Scientist: The target is a transcriptional regulator from Hyphomicrobiales, possibly just one domain of it: MDGAANDPRTLRYVAEITRKLAKMLSRSRYHMLVYLLEMTAVEADSLADEQDPKRAPEPKRPQSSGG

The starting binder is a nanobody, numbered sequentially along its chain: QVQLQESGGGLVQAGGSLTLSCAVSGLTSRILATGWFRQAPGKEREFVAAITSAGLLTYYTDSVKGRFTISRDNAKNTVFLQMNSLKPEDTAVYYCAALARIVGTPPLSAENYNYWGQGTQVTVSS

This is the structural model for those sequences.
């Protein structure tokens, strides 16, 4: 069975914290870092969506790209 | 899965203003950025502005900086482009587009955008 790191709640928490980090840096000169943090938060929510069988997300996204 | 509908285009005198709207629907939770592109007759489509899904970053092409403002209303899944001090060279079809794939570069390149609206004509007369 999956450990805590694969838990959708953990992924949602990662997304939440990552958005807070992006907001913390949002007025800084580190625009690429803010951008990457925003992308990371969206990815974490997408992965959590894939773990939730009641959601019907994008099955056509190539799974091989996720490595 | 993501639908984009532009509105707000039209004919306006030089120096005037327009607000374009982009209503985004469908599976919007995967959208990383929403952008505006424009294409004048006989020219390539060019980047105008983009805003990230949380609204923390905005990007503008140099020729519109200080005149155009991109913003979003997350409650309505709507992105706006406020265009002030319009010039005849702003005449183009304006397209809304959504980025739904993580890329390691700022969201300025049209080829990275996954979903596109139909476009709305903006005509600026002198």

None of these binders has been made or tested, so every structure and binding effect is a prediction.

What happens with T52N, A54R and Y59L in the binder's CDR2?

Colleague: That mutant is predicted to bind worse. It adds an amide and a long, positive side chain while removing an aromatic ring. Neither it nor the starting design has a reliable placement on the target, so contacts can't explain the drop.

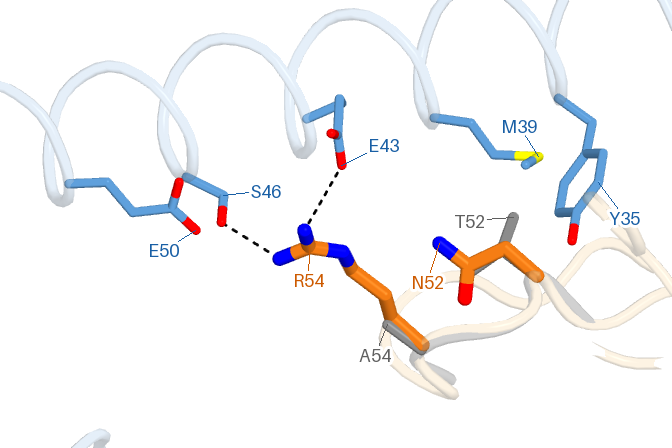
T52N and A54R near target Y35, M39 and E43, with the old binder laid onto the new pose; old side chains are gray, new ones orange and target residues blue. Only one of the repeated predictions is pictured each time, with dashes for its possible hydrogen bonds; some don't hold up in repeat predictions, and the text doesn't count them.

Scientist: And L57H alone, in the same loop?

Colleague: The modelled interface deteriorates. Histidine is more polar than leucine, so this position may prefer a hydrophobic side chain, but that is a guess while the binding pose is uncertain.

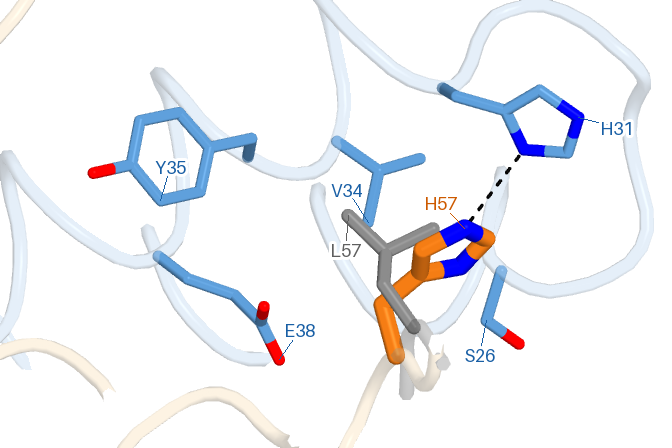
L57H with target V34, Y35 and E38.

Scientist: What about Y59A in CDR2, with I102V and P107N in CDR3?

Colleague: Predicted binding is worse. The mutant loses a ring, shortens a hydrophobic side chain and gives up a proline's backbone constraint. With no dependable pose, I can't tell which matters.

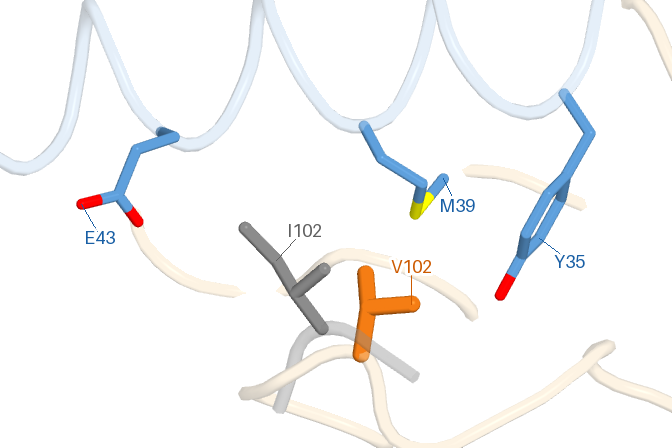
I102V with target Y35, M39 and E43.

Scientist: Suppose I102V is paired with V103I.

Colleague: The prediction is essentially unchanged. These CDR3 neighbors in effect trade a methyl group, both remain branched and hydrophobic, and the binder's placement is still unresolved.

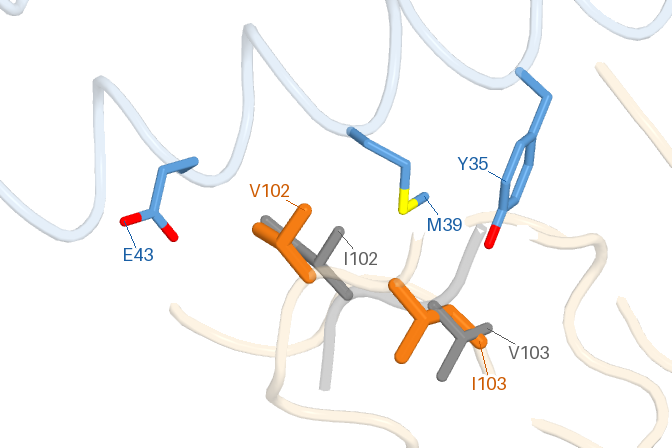
I102V and V103I with target Y35, M39 and E43.

Scientist: How do R30K in CDR1 and G104T in CDR3 fare?

Colleague: Predicted binding stays about level. Lysine preserves the positive charge, and threonine restricts a backbone that glycine leaves flexible. The pair yields no clear pose and isn't kept.

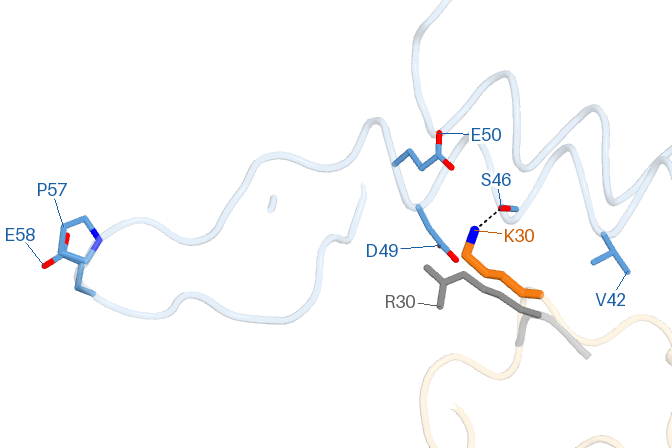
R30K with target S46, D49 and E50.

Scientist: What does S53R do in CDR2?

Colleague: It makes little difference to the modelled interface. A small hydroxyl side chain becomes long and positive, yet there is still no trustworthy pose from which to read a salt bridge.

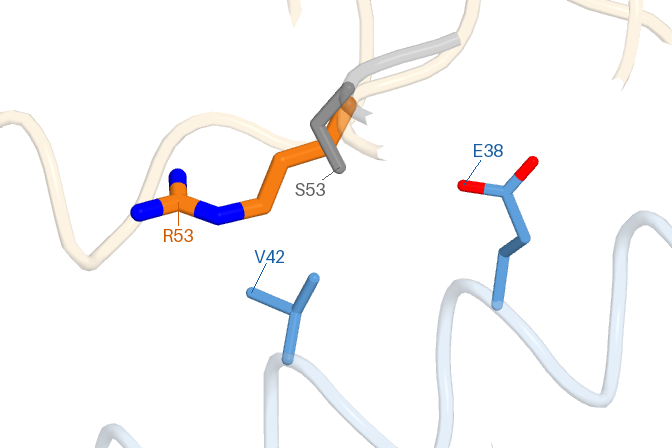
S53R with target E38 and V42.

Scientist: How about L56V in CDR2, plus G104D and P106V in CDR3?

Colleague: The modelled interface gets worse. The leucine is shortened, while CDR3 gains a negative charge and loses a proline. Any of those could cost something, and the uncertain placement doesn't separate them.

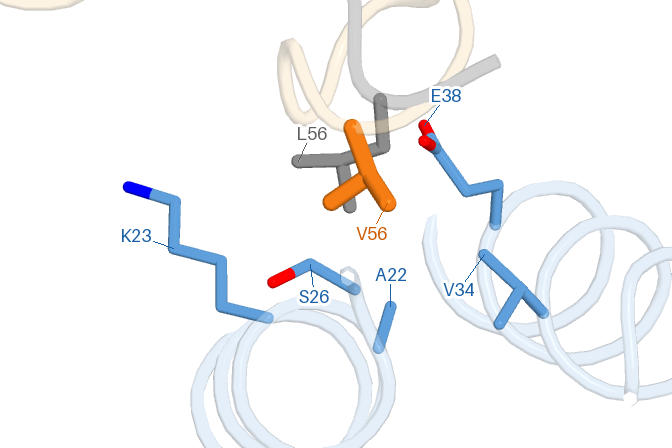
L56V with target A22, K23, S26, V34 and E38.

Scientist: And R30H, A54S and P107K, one in each CDR?

Colleague: This combination is expected to bind worse. CDR1 loses a dependable positive charge, CDR2 gains a hydroxyl, and a flexible lysine replaces a CDR3 proline. There are no credible contacts to compare.

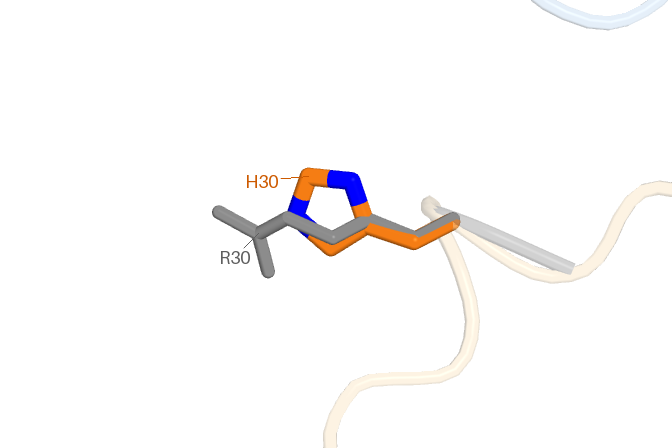
R30H, with the old binder laid onto the new pose and no target residue close enough to draw.

Scientist: What comes of S29M in CDR1 with A54K in CDR2?

Colleague: Predicted binding declines. Two small side chains become long ones, one hydrophobic and one positive. The binder still finds no definite position, so the cause is unclear.

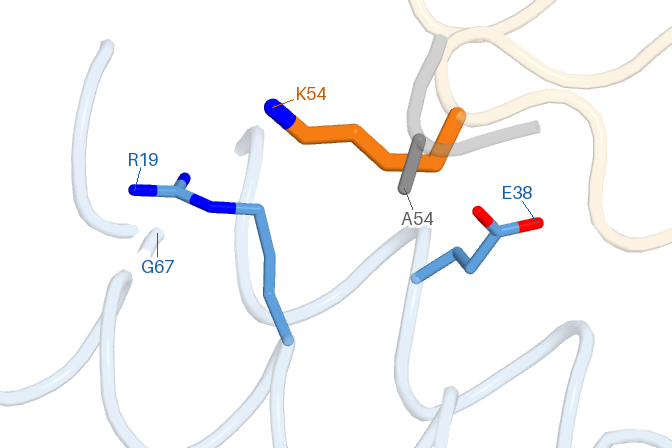
A54K with target R19, E38 and G67.

Scientist: Take T52N and S53N in CDR2, with P107F in CDR3.

Colleague: The modelled interface deteriorates. The mutant has adjacent amides in one loop and a bulky aromatic replacing proline in the other, with no reliable pose to show their effects.

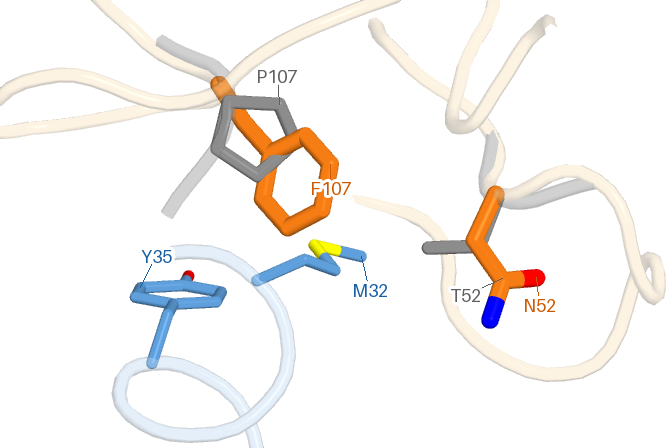
T52N and P107F with target M32 and Y35, the old binder laid onto the new pose.

Scientist: What about T52N, S53Q and L56W, all in CDR2?

Colleague: It is predicted to bind worse, and its placement remains doubtful. All three side chains grow, so crowding is conceivable. Every mutant containing T52N has fallen behind, but always with other mutations present. The starting design is still the baseline.

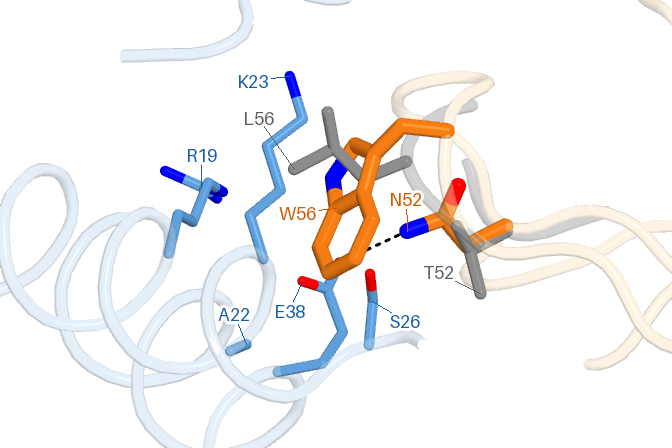
L56W and T52N with target A22, K23, S26 and E38, the old binder laid onto the new pose.

Scientist: How do L32Y in CDR1 and S53A in CDR2 turn out?

Colleague: The modelled interface improves greatly, and this becomes the baseline. Where there was no convincing pose, the binder now settles against helical target residues. Its Y32 lies against target M39 and V42 and both packs against and hydrogen-bonds to E43. Tyrosine plausibly suits this mixed patch because its ring covers nonpolar surface while its hydroxyl can pair with an acid, which leucine cannot do. The binder's A53 only grazes target E38 and V42. The contacts point toward the tyrosine, but neither mutation appears alone, so the credit stays shared.

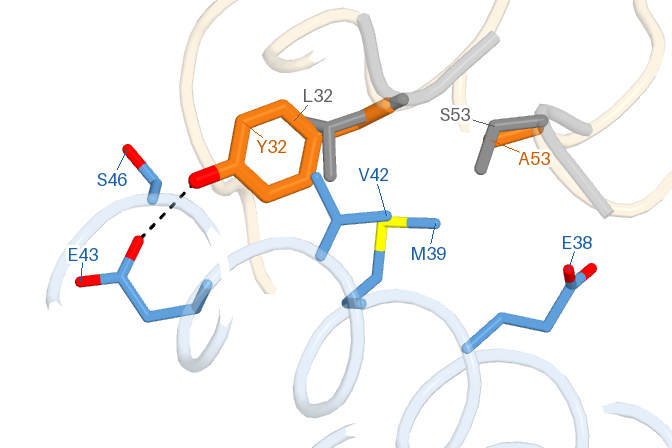
L32Y and S53A with target E38, M39, V42 and E43.

Scientist: From that baseline, what does E111Q do?

Colleague: Predicted binding hardly moves, and the mutation isn't kept. This CDR3 position makes no lasting target contact as either glutamate or glutamine, which probably explains why removing its charge matters so little.

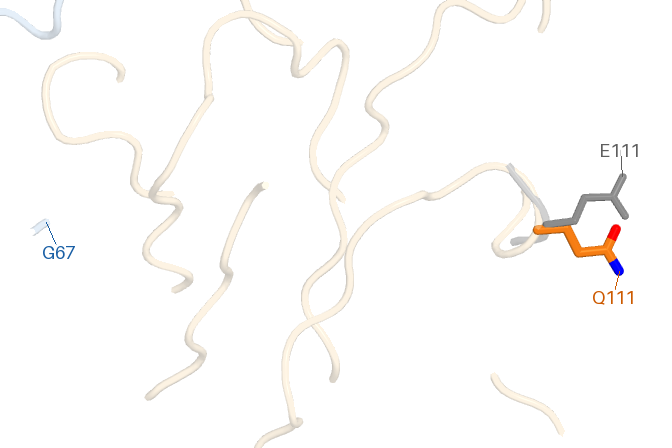
E111Q with target G67.

Scientist: And V103I by itself in CDR3?

Colleague: It is predicted to bind better and joins the baseline. Both valine and isoleucine hydrogen-bond through their backbone to target Y35, so the contacts don't explain the gain. The extra methyl group might help the loop hold its shape. The same mutation brought no gain earlier, but that was alongside I102V in a binder with no settled pose.

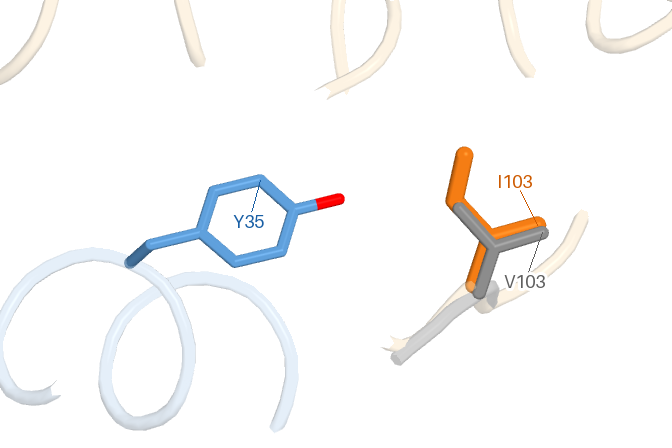
V103I with target Y35.

Scientist: What happens with Y32E in CDR1, plus I102L and G104N in CDR3?

Colleague: The modelled interface deteriorates sharply, and the pose is no longer reliable. In the baseline, the binder's Y32 covers target M39, V42 and E43, its I102 also rests on M39, and its G104 just brushes target M32, Y35 and L36. Glutamate removes the ring and would put a negative charge beside E43, the tyrosine's hydrogen-bond partner. That is a plausible cause, though leucine's different branching or asparagine's added bulk could contribute.

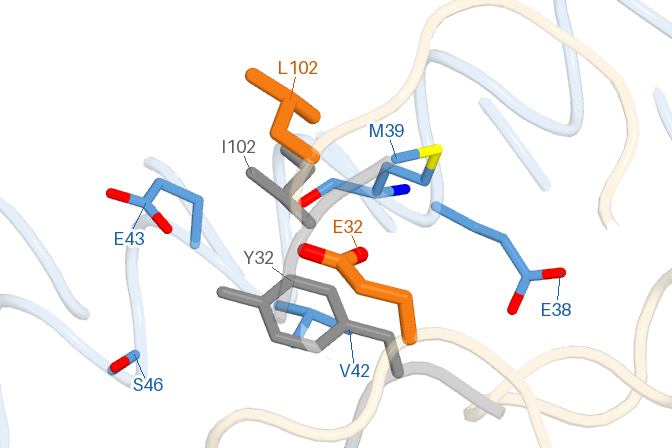
Y32E and I102L with target M39, V42 and E43.

Scientist: How about I103V together with G104V?

Colleague: The modelled interface is about as good as before, so the baseline stands. Binder position 103 keeps its backbone hydrogen bond to target Y35. V104 now packs against target L36, which glycine only skimmed. That hydrophobic contact may offset giving up the isoleucine, though G104V alone would be needed to tell.

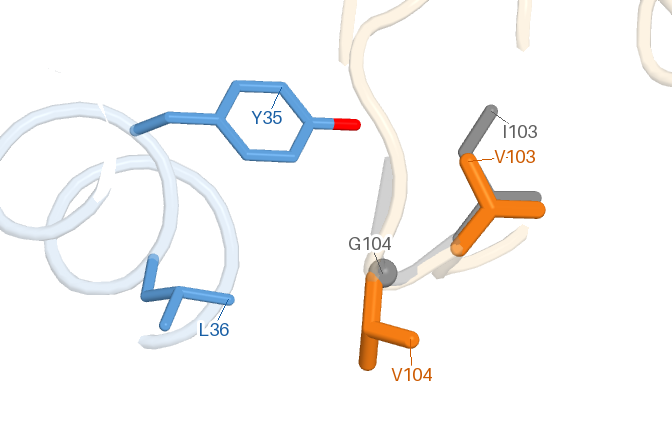
G104V and I103V with target Y35 and L36.

Scientist: What does L56V do on its own?

Colleague: The mutant is predicted to bind far worse and has no dependable pose. The binder's L56, in CDR2, nestles among target A22, K23, S26, V34 and E38. Valine is also hydrophobic, but it is shorter and branches closer to the backbone, so it probably can't fill that space. Here a single mutation shows how much a seemingly conservative swap can cost.

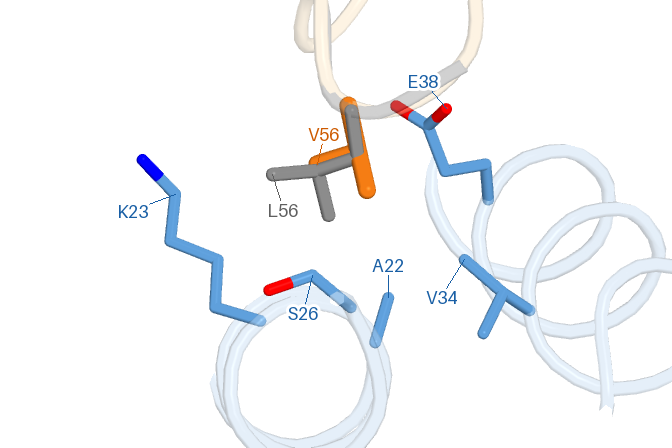
L56V with target A22, K23, S26, V34 and E38.

Scientist: And S29R, L57V and T105V, spread over the three CDRs?

Colleague: Predicted binding improves greatly, and all three enter the baseline. In CDR1, S29's hydrogen bond to target D49 is lost, and R29 makes no consistent contact. In CDR2, V57 packs against target V34 and Y35, as leucine did. In CDR3, V105 keeps threonine's backbone hydrogen bond to Y35 while replacing a hydroxyl with a methyl. The new contact comes from the binder's unchanged Y59, which now rests against Y35. The smaller residue at 57 might make room for it, but the contacts don't establish which mutation is responsible.

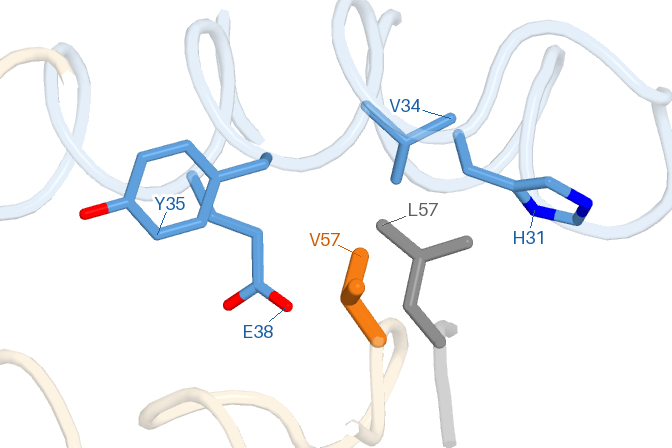
L57V with target H31, V34, Y35 and E38.

Scientist: What about Y59V in CDR2?

Colleague: The modelled interface becomes much worse. The binder's Y59 packs against target Y35, whereas valine makes no sustained target contact. It seems to lack the reach and broad face of an aromatic ring. The earlier mutants with leucine or alanine here also fared worse, although they carried other changes and had uncertain poses.

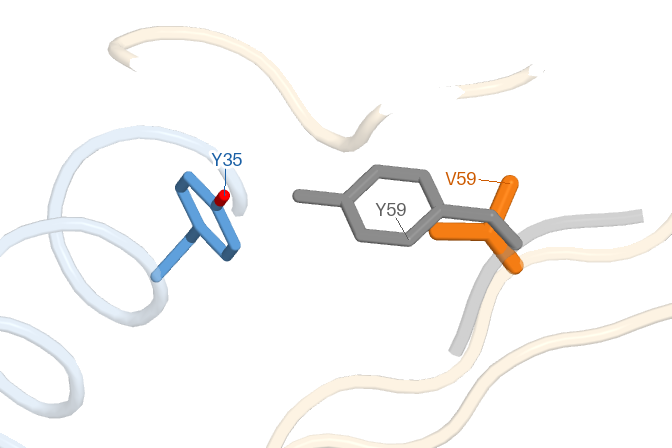
Y59V with target Y35.

Scientist: Which design is best overall?

Colleague: The one carrying S29R, L32Y, S53A, L57V, V103I and T105V. It has a confidently modelled interface and is predicted to bind far better than the start. Its sequence is: QVQLQESGGGLVQAGGSLTLSCAVSGLTRRIYATGWFRQAPGKEREFVAAITAAGLVTYYTDSVKGRFTISRDNAKNTVFLQMNSLKPEDTAVYYCAALARIIGVPPLSAENYNYWGQGTQVTVSS

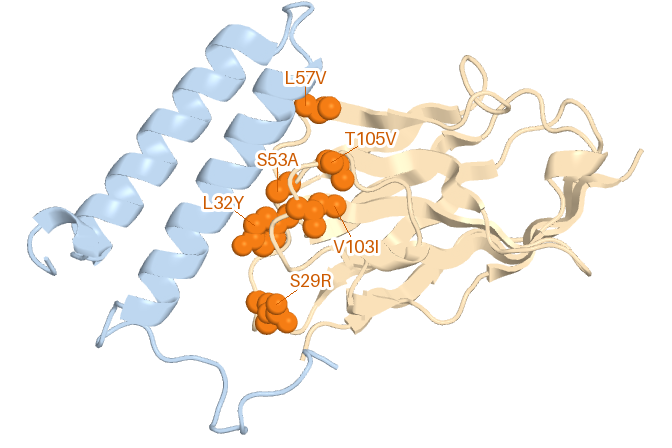
The final complex, with the target pale blue, the binder pale orange and side chains that differ from the start as orange spheres.

Scientist: So what does this target want from a binder?

Colleague: The predictions favor nonpolar packing along its helical surface, supported by hydrogen bonds to target Y35, E38 and E43. Around Y35 gather the binder's T52, V57, Y59 and P107, along with backbone hydrogen bonds from I103 and V105, while P106 rests on nearby target M32. Target E38 hydrogen-bonds to the binder's T52 and to the backbone of A54 and L56. The binder's R30 forms a salt bridge with target D49, though it also sits near the like-charged R12.

The clearest predicted side-chain preferences are leucine at binder position 56, filling the space beside target A22 and V34, and tyrosine at 59, against Y35. Isoleucine is preferred to valine at 103. The best design also uses tyrosine at 32 to span target M39, V42 and E43, isoleucine at 102 against M39 and E43, and small nonpolar residues at 53 and 57, though their individual contributions are less certain.

The predictions argue against shortening 56 or 59 to valine and, more tentatively, against histidine at 57 or an acid at 32, beside target E43.